# Interface mutations in a minibinder against an Achromobacter pentapeptide repeat protein

The target is a pentapeptide repeat-containing protein from Achromobacter.

Target sequence: MTQDLLHTTTGQDVDRNTLLALIDHAAGQPLSFEDCDFQHADFSRLDLRGARFTGCAIAGASFQGATLADTTWLRCRGGQANFASADASDAVFQHCDVNNANWRRARLAAARFQGCKLTGSDFDGIACLGWSLEECLLVGALVRGVSFRKSNIMQLDFSDADLAGSDFRDTVFHGGSLRNANLKNVRFEGADLREVDLNGIDLTAAARLAGATISKTQAAALLAELRISVI

Starting binder sequence: GKEELKKLYEDTKKELEELVKDKSLTIQELKDKFRKIYEEVFDILMIVKDEEMEDKFFDLFLEQIKIIQKIAAEQ

The predicted pose of the binder on its target:
Amino acid sequence: MTQDLLHTTTGQDVDRNTLLALIDHAAGQPLSFEDCDFQHADFSRLDLRGARFTGCAIAGASFQGATLADTTWLRCRGGQANFASADASDAVFQHCDVNNANWRRARLAAARFQGCKLTGSDFDGIACLGWSLEECLLVGALVRGVSFRKSNIMQLDFSDADLAGSDFRDTVFHGGSLRNANLKNVRFEGADLREVDLNGIDLTAAARLAGATISKTQAAALLAELRISVI
Amino acid sequence: GKEELKKLYEDTKKELEELVKDKSLTIQELKDKFRKIYEEVFDILMIVKDEEMEDKFFDLFLEQIKIIQKIAAEQ
């Protein structure tokens, strides 16, 4: 097994010129970064396919239009990172804090987010077929027109998120929250919502839950929000 | 319309089947070619809205992702 030839950089401040030199020296092999500082650096449009990022600081870094396919990000952190238009297909983010990140128009097909803080992040216009999220904070995130069809929604906190136009058909929610989420034009046909927090959703368009399954306890709570007594 | 989408579905299904049988492709090439096919079909589906055909294409592409993931794990 000789395919583990990674060019590892540890504990360095990495700017664009440094990264370009590393890419050139790697001669097409994947790079690995451990405990590196990428804050506010411009890595736009660079080819980082297959790179591994462990414990790296990425606040304000730009990966706009970069090739990030098959990258792995473990315990990376930093708000306001820019992934707009990046190709992050098959990328894996584990235990990362990437709050308020810009993902507009990114490609996230088959990408995985596990245990991540995505609070306030903008996912407008993403291509996300087969993506998965588990145990993520999406509080106040912009997740408009995004498909989660047929997925198991594992402990996702969408509190205060904007989910307008998103597709949750045939999903199963295992915990998590939709508290105060914007559900305008969301599709829930075949969805099992029995385990998710539905408090504060706007019931004036009750058809928004058409075809979904909720519990008797949830139904009573939702009717109580309309000042209807359930005994 | 609908008949055109049905032909597109059958042609796409055949193309995807041939794609995974092509042993000359690296995994990265396989993923890249699949993504291109997916994106082209997605653009058409956004124009010619047909819920039944959208469901069929969604299932086809999701299954293809699973197949490609299995192939990648075996290498």
């Amino acid at each position: 097994m000789t395919q583990d030839l990674l060019h590892t950089t540890t504990g360095q401040d990495v700017d664009r010129n440094t990264l370009l030199a590393l890419i050139d020296h790697a001669a097409g092999q994947p790079l690995s970064f451990e405990d590196c500082d990428f804050q506010h650096a411009d890595f736009s449009r660079l080819d980082l396919r297959g790179a591994r990022f462990t414990g790296c600081a990425i606040a304000g870094a730009s990966f706009q239009g970069a090739t990030l396919a098959d990258t792995t990000w473990l315990r990376c952190r930093g708000g306001q990172a820019n992934f707009a238009s990046a190709d992050a297909s098959d990328a894996v983010f584990q235990h990362c804090d990437v709050n308020n990140a810009n993902w507009r128009r990114a490609r996230l097909a088959a990408a995985r987010f596990q245990g991540c803080k995505l609070t306030g992040s903008d996912f407008d216009g993403i291509a996300c077929l087969g993506w998965s999220l588990e145990e993520c904070l999406l509080v106040g995130a912009l997740v408009r027109g995004v498909s989660f069809r047929k997925s198991n929604i594992m402990q996702l906190d969408f509190s205060d998120a904007d989910l307008a136009g998103s597709d949750f058909r045939d999903t199963v929610f295992h915990g998590g929250s939709l508290r105060n989420a914007n559900l305008k034009n969301v599709r829930f046909e075949g969805a099992d919502l029995r385990e998710v927090d539905l408090n504060g959703i706007d019931l004036t368009a009750a058809a928004r839950l058409a075809g979904a399954t909720i519990s008797k306890t949830q139904a009573a709570a939702l009717l109580a929000e309309l000042r209807i007594s359930v005994i | 319309g609908k008949e055109e989408l049905k032909k597109l579905y059958e042609d796409t299904k055949k193309e995807l089947e041939e794609l995974v049988k092509d042993k000359s492709l690296t995994i990265q090439e396989l993923k890249d070619k699949f993504r291109k096919i997916y994106e082209e079909v997605f653009d058409i589906l956004m124009i010619v809205k047909d819920e039944e055909m959208e469901d069929k294409f969604f299932d086809l592409f999701l299954e293809q992702i699973k197949i490609i993931q299995k192939i990648a794990a075996e290498q």

None of these binders has been made or assayed; all structures and binding outcomes are computed predictions.

## Charged contacts and their surroundings

The first round introduces K31N into the binder's second helix, where Lys31 forms salt bridges with target Asp70 and Asp90 and rests against the latter. The predicted outcome is a decline in binding, so the starting design remains the baseline. The variant cannot be placed reliably on the target, but a short, neutral amide is probably a poor substitute for a long cation beside these carboxylates.

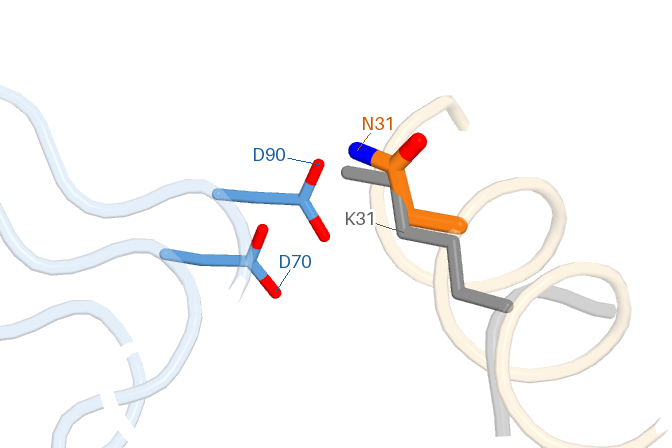
K31N beside target Asp70 and Asp90, with the old side chain in gray, the new one in orange and target residues in blue. Here and below, any dashes link polar atoms that lie close in one sampled model; the text goes by what most predictions agree on, which may be fewer bonds.

Round two replaces the same aspartate-bound lysine with tryptophan. Relative to the baseline, K31W is predicted to strongly disfavor complex formation. No dependable binding mode emerges; the rigid indole may add a steric cost to the loss of charge.

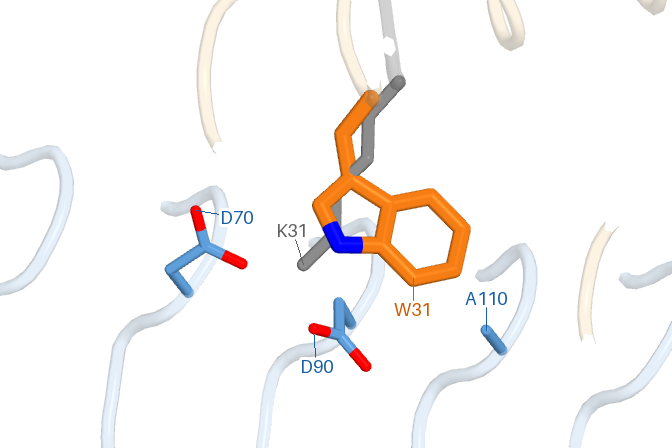
K31W with target Asp70, Asp90 and Ala110.

On the binder's third helix, D55E lengthens Asp55, which lies against target Arg149 and pairs with both Arg149 and Arg169. The mutation is modelled as binding-neutral and is not kept. Glu55 retains the packing and the Arg169 bridge but loses the bridge to Arg149, suggesting that an acid suits this site without needing an exact pairing geometry.

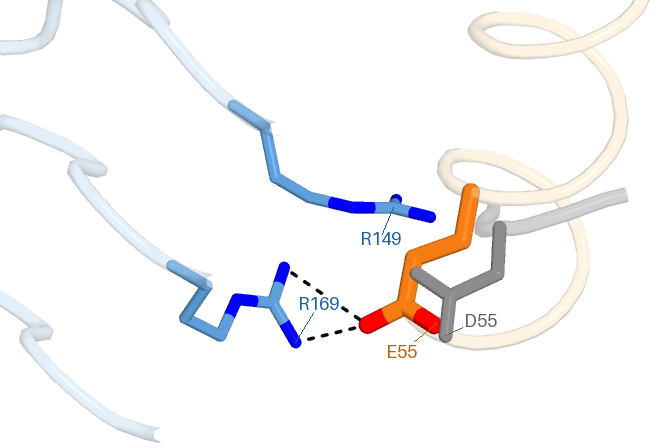
D55E with target Arg149 and Arg169.

One helical turn away, E51D shortens a binder glutamate that bridges to target Arg169 and Arg187. The predicted outcome is essentially no change in affinity, and the baseline stands. Asp51 holds only Arg187. Meanwhile, binder Asp55 exchanges target Arg169 for Lys150 and approaches the like-charged target Asp170, and binder Leu62 settles against target Leu129. These gains and losses may roughly cancel.

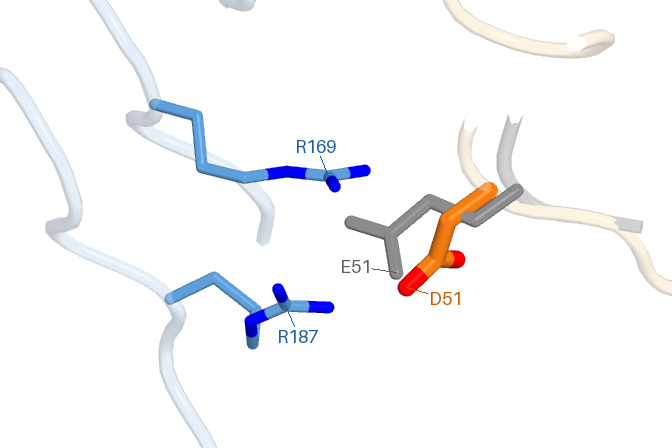
E51D with target Arg169 and Arg187.

The binder is next changed by L62N, at a third-helix leucine that only grazes target Gly130. What follows in the prediction is impaired binding, with no reliable arrangement of the complex. So marginal a contact does not explain the result, although leucine may support the helix or the nonpolar surface near target Leu129 better than asparagine can.

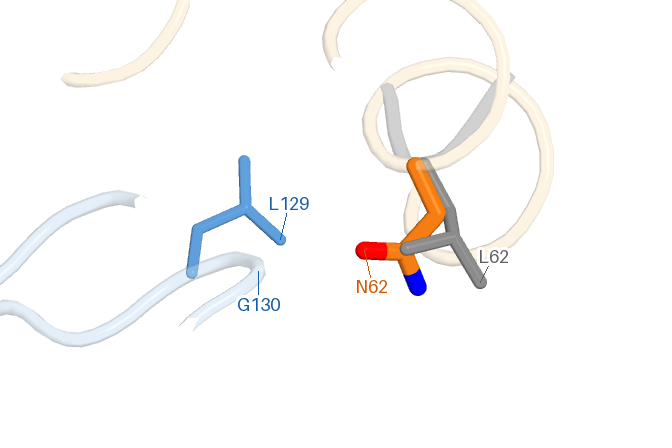
L62N with target Leu129 and Gly130.

Round six returns to binder Lys31, the partner of target Asp70 and Asp90, with K31H. The computed outcome for binding is a decline. The histidine's contacts are uncertain, but it is shorter than lysine and mostly uncharged at neutral pH, so it probably cannot sustain the salt bridges.

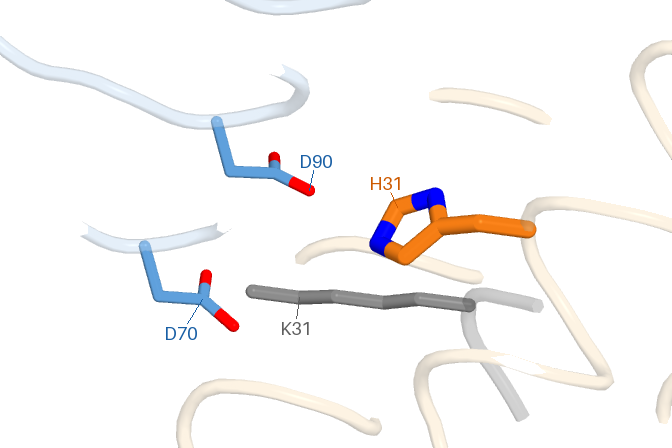
K31H with target Asp70 and Asp90.

D55F puts an aromatic ring in place of the binder carboxylate paired with target Arg149 and Arg169. In the model, it seems to disfavor complex formation relative to the baseline. No trustworthy bound structure results. Phenylalanine can stack against arginine, but here that apparently does not compensate for the missing negative charge.

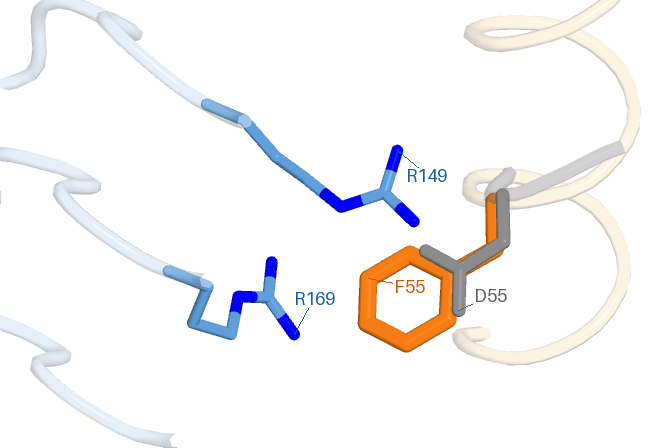
D55F with target Arg149 and Arg169.

K31D reverses the charge of the binder lysine that engages target Asp70 and Asp90. It is a large predicted loss for binding. Although the geometry of the complex is unresolved, the likely cause is that attraction to the target's aspartates has become repulsion.

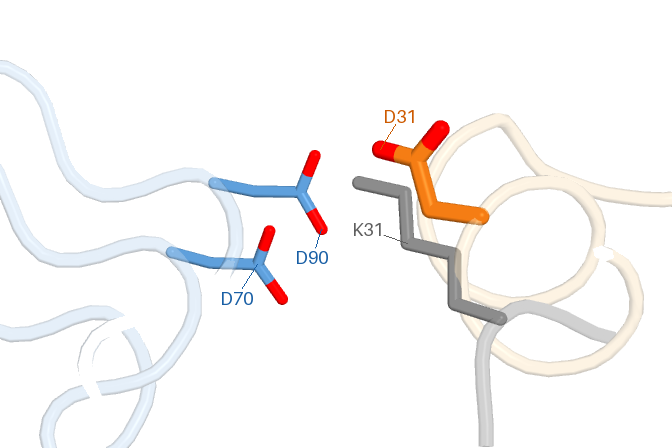
K31D with target Asp70 and Asp90.

## Target Leu129 and the flanking arginines

Round nine, still on the starting design, applies Y38I to a second-helix tyrosine that leans on target Leu129. Predicted affinity is about the same, and tyrosine is retained. Ile38 makes only glancing contact with the leucine, which suggests that the ring contributes little in this baseline's arrangement.

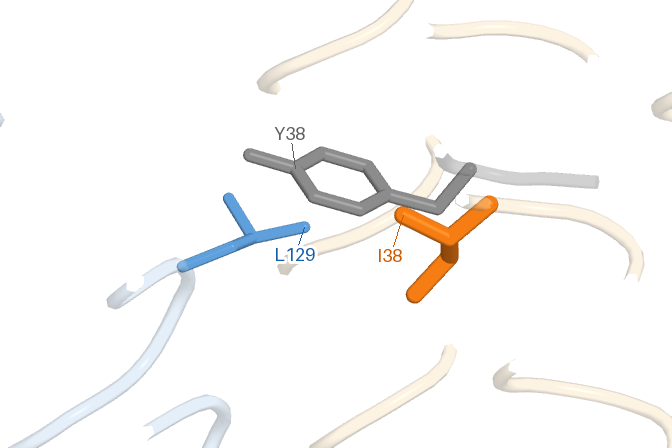
Y38I with target Leu129.

The binder's third helix is then altered by F61I, at another ring lying against target Leu129. The expected consequence is impaired binding. The variant has no well-defined placement; the shorter, β-branched isoleucine may cover the leucine less well or fit less comfortably in the helix.

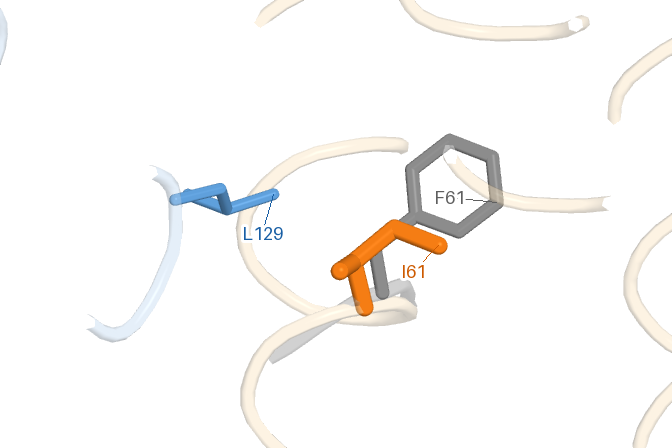
F61I with target Leu129.

D32K reverses a charge on the binder's second helix, where Asp32 forms a salt bridge with target Arg49. The modelled outcome for binding is no appreciable change, and the mutation is set aside. Lys32 finds no stable partner, and binder Gln28 also loses contact with Arg49, so this part of the interface appears dispensable.

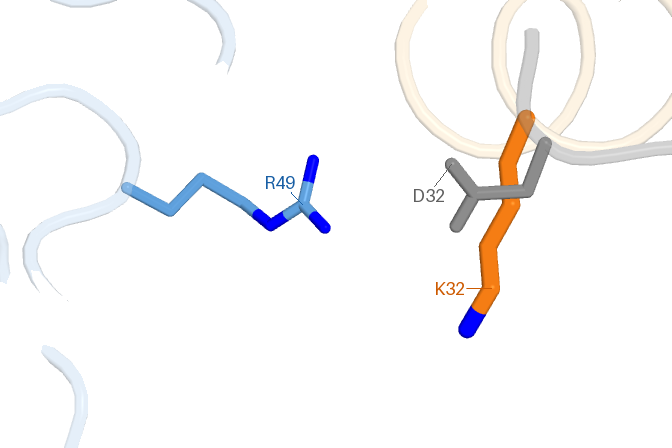
D32K with target Arg49.

Round twelve places proline at binder Asp55, the third-helix partner of target Arg149 and Arg169. Compared with the baseline, D55P is predicted to disfavor the complex severely. Its contacts cannot be assigned with confidence. Proline removes both the charge and a backbone hydrogen-bond donor, so it probably distorts the helix as well as abolishing the salt bridges.

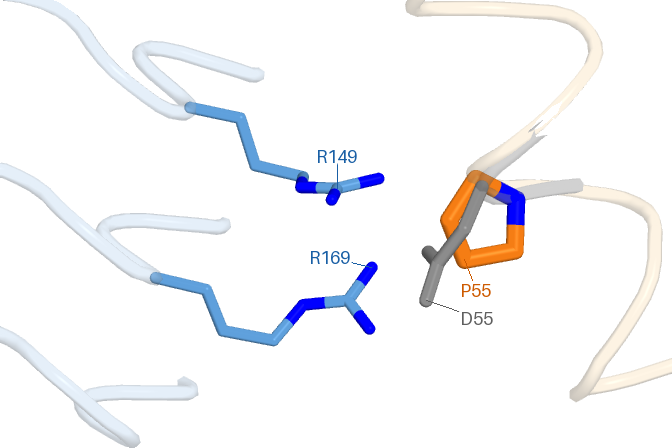
D55P laid onto the earlier design's pose, with target Arg149 and Arg169.

## The loops around target Ala110 and Gly130

I65D introduces an acid into the binder's third helix, where Ile65 touches target Leu129. The mutation is a predicted gain for binding and enters the baseline. Asp65 itself has no persistent target contact. Elsewhere, binder Phe34 now meets target Leu129, while binder Tyr38 packs against target Ala127 and hydrogen-bonds to the backbone of Cys128. Binder Gln28 leaves target Arg49, and binder Lys31 loses its bridge to target Asp70 and its packing against Asp90. The benefit thus seems indirect: removing isoleucine may let the second helix seat differently.

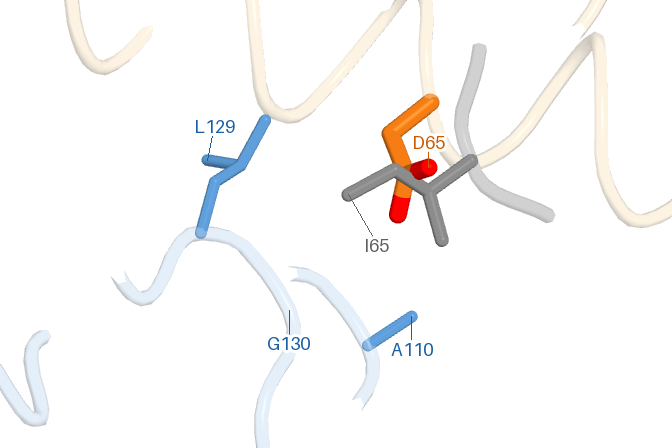
I65D with target Ala110, Leu129 and Gly130.

D65F then replaces that unpartnered binder aspartate with phenylalanine. The predicted outcome is a gain of affinity, and Phe65 is carried forward. Its ring lies against target Ala110 and Gly130, small residues that plausibly leave room for a flat aromatic face. Since isoleucine fares worse than aspartate here, shape seems to matter more than hydrophobicity alone.

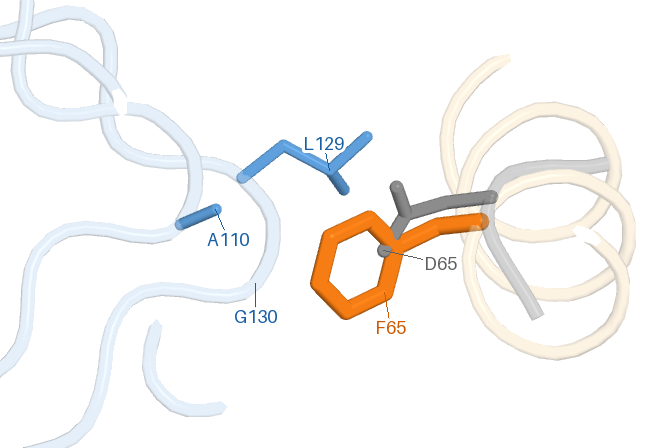
D65F with target Ala110, Leu129 and Gly130.

## The loops around target Arg107 and Ala127

Round fifteen changes the binder's second helix by E39Y. In this baseline, Glu39 packs and forms a salt bridge with target Arg107, but also sits near the like-charged target Asp87. What follows is a large enhancement of predicted binding, and the variant becomes the baseline. Tyr39 lies against target Arg107, Ala109 and Ala127 and hydrogen-bonds to Ser89 and the Ala109 backbone; binder Arg35 also gains a salt bridge to target Asp70. Tyrosine probably succeeds by combining ring packing with a well-placed hydroxyl while relieving the repulsion.

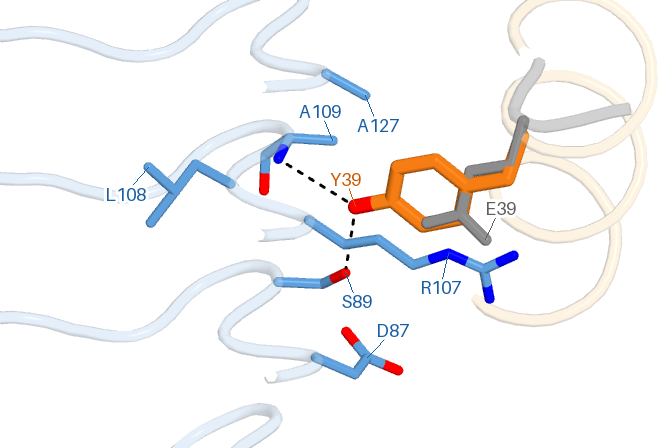
E39Y with target Asp87, Ser89, Arg107, Ala109 and Ala127.

Y39W enlarges this binder ring, which is nested among target Arg107, Ala109 and Ala127 and bonded to Ser89. The computed outcome is a decline in binding. Trp39 contacts target Asp87 and Arg107 without the tyrosine's hydrogen bonds, and binder Asp43 loses its bridge to Arg107. Aromatic bulk alone therefore appears insufficient.

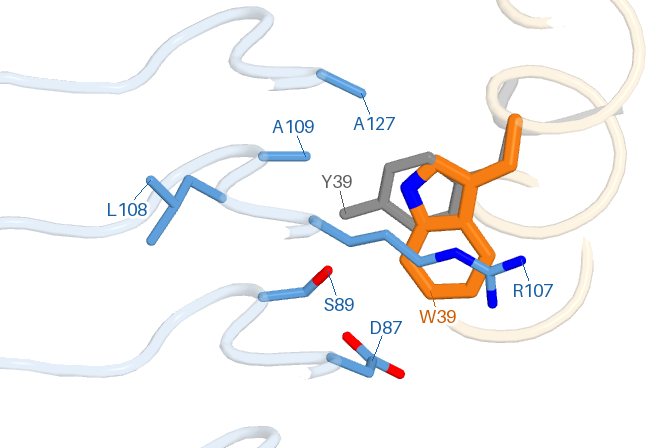
Y39W with target Asp87, Ser89, Arg107, Ala109 and Ala127.

Y39Q instead exchanges the tyrosine, with its packing and its hydrogen bonds to target Ser89 and Ala109, for a flexible amide. Relative to the baseline, it is expected to disfavor complex formation, so Tyr39 stays. Gln39 rests only on target Arg107, and the bridge from binder Asp43 is again lost. A polar group without the ring apparently cannot hold the same position.

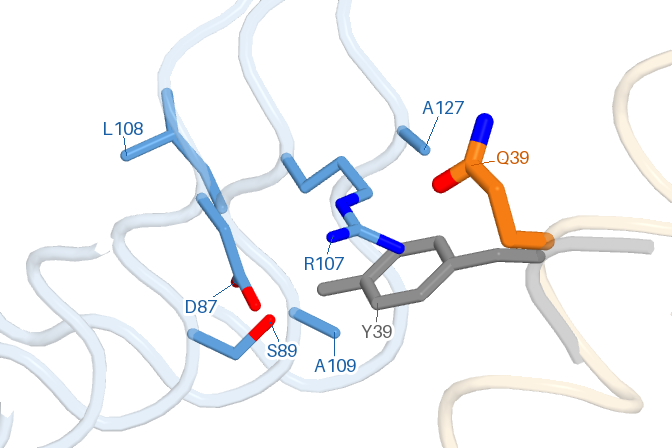
Y39Q with target Asp87, Ser89, Arg107, Ala109 and Ala127.

Y38M alters the neighboring binder tyrosine, which now packs against target Ala109, Ala127 and Leu129 and hydrogen-bonds to the backbone of Cys128 and Leu129. It is a large loss for modelled binding and is rejected. Met38 keeps the Ala109 and Leu129 packing but none of the hydrogen bonds. Binder Phe42 shifts from target Ile126 and Ala127 to Leu129, and binder Gln28 gains a hydrogen bond to target Asp70. The contrast with the neutral Y38I suggests that Tyr38 matters once it engages the target's backbone, although the two rounds differ in both substitution and baseline.

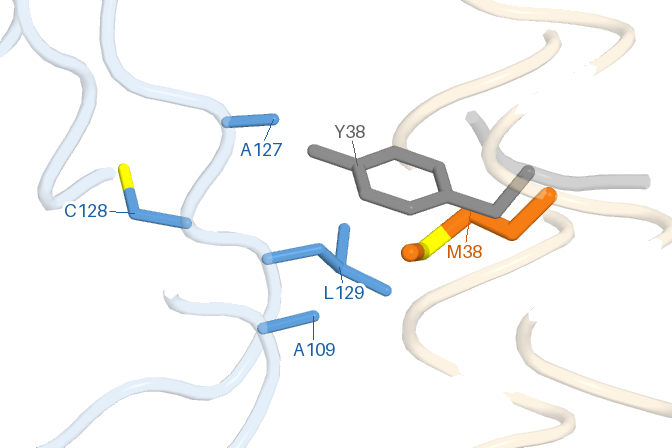
Y38M with target Ala109, Ala127, Cys128 and Leu129.

## The interface as a whole

The best design carries E39Y and I65F, the latter reached by way of aspartate, and is predicted to bind far better than the start.

Final binder sequence: GKEELKKLYEDTKKELEELVKDKSLTIQELKDKFRKIYYEVFDILMIVKDEEMEDKFFDLFLEQFKIIQKIAAEQ

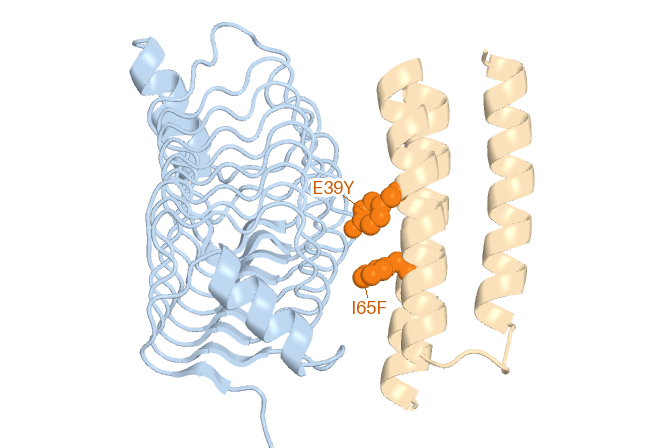
The final complex, with the target in pale blue, the binder in pale orange and the side chains that differ from the start as orange spheres.

The predictions favor a binder that surrounds target Leu129 with nonpolar, largely aromatic side chains, here Phe34, Tyr38, Phe58, Phe61, Leu62 and Phe65, with binder Phe42 covering target Ile126 and Ala127. Binder positions 34, 42 and 58 are not varied, so their roles rest on modelled contacts alone. Phenylalanine is preferred to isoleucine at 61 and 65, and leucine to asparagine at 62. In the final arrangement, positions 38 and 39 both favor tyrosine, which can pack against the target's loops and hydrogen-bond to their backbone; methionine at 38 and glutamate, tryptophan or glutamine at 39 fare worse.

Around this center, the predictions favor complementary charge. Either acid serves at binder positions 51 and 55, which together with Asp59 face target Arg149, Lys150, Arg169 and Arg187, while binder Asp43 pairs with target Arg107. Target Asp70 and Asp90 appear to want a cation, supplied by binder Lys31 at the start and by Arg35 in the final model, whereas the bridge to target Arg49 seems optional. The changes to avoid are those that remove or reverse the charge facing these aspartates, take the acid from position 55, or put proline into that helix.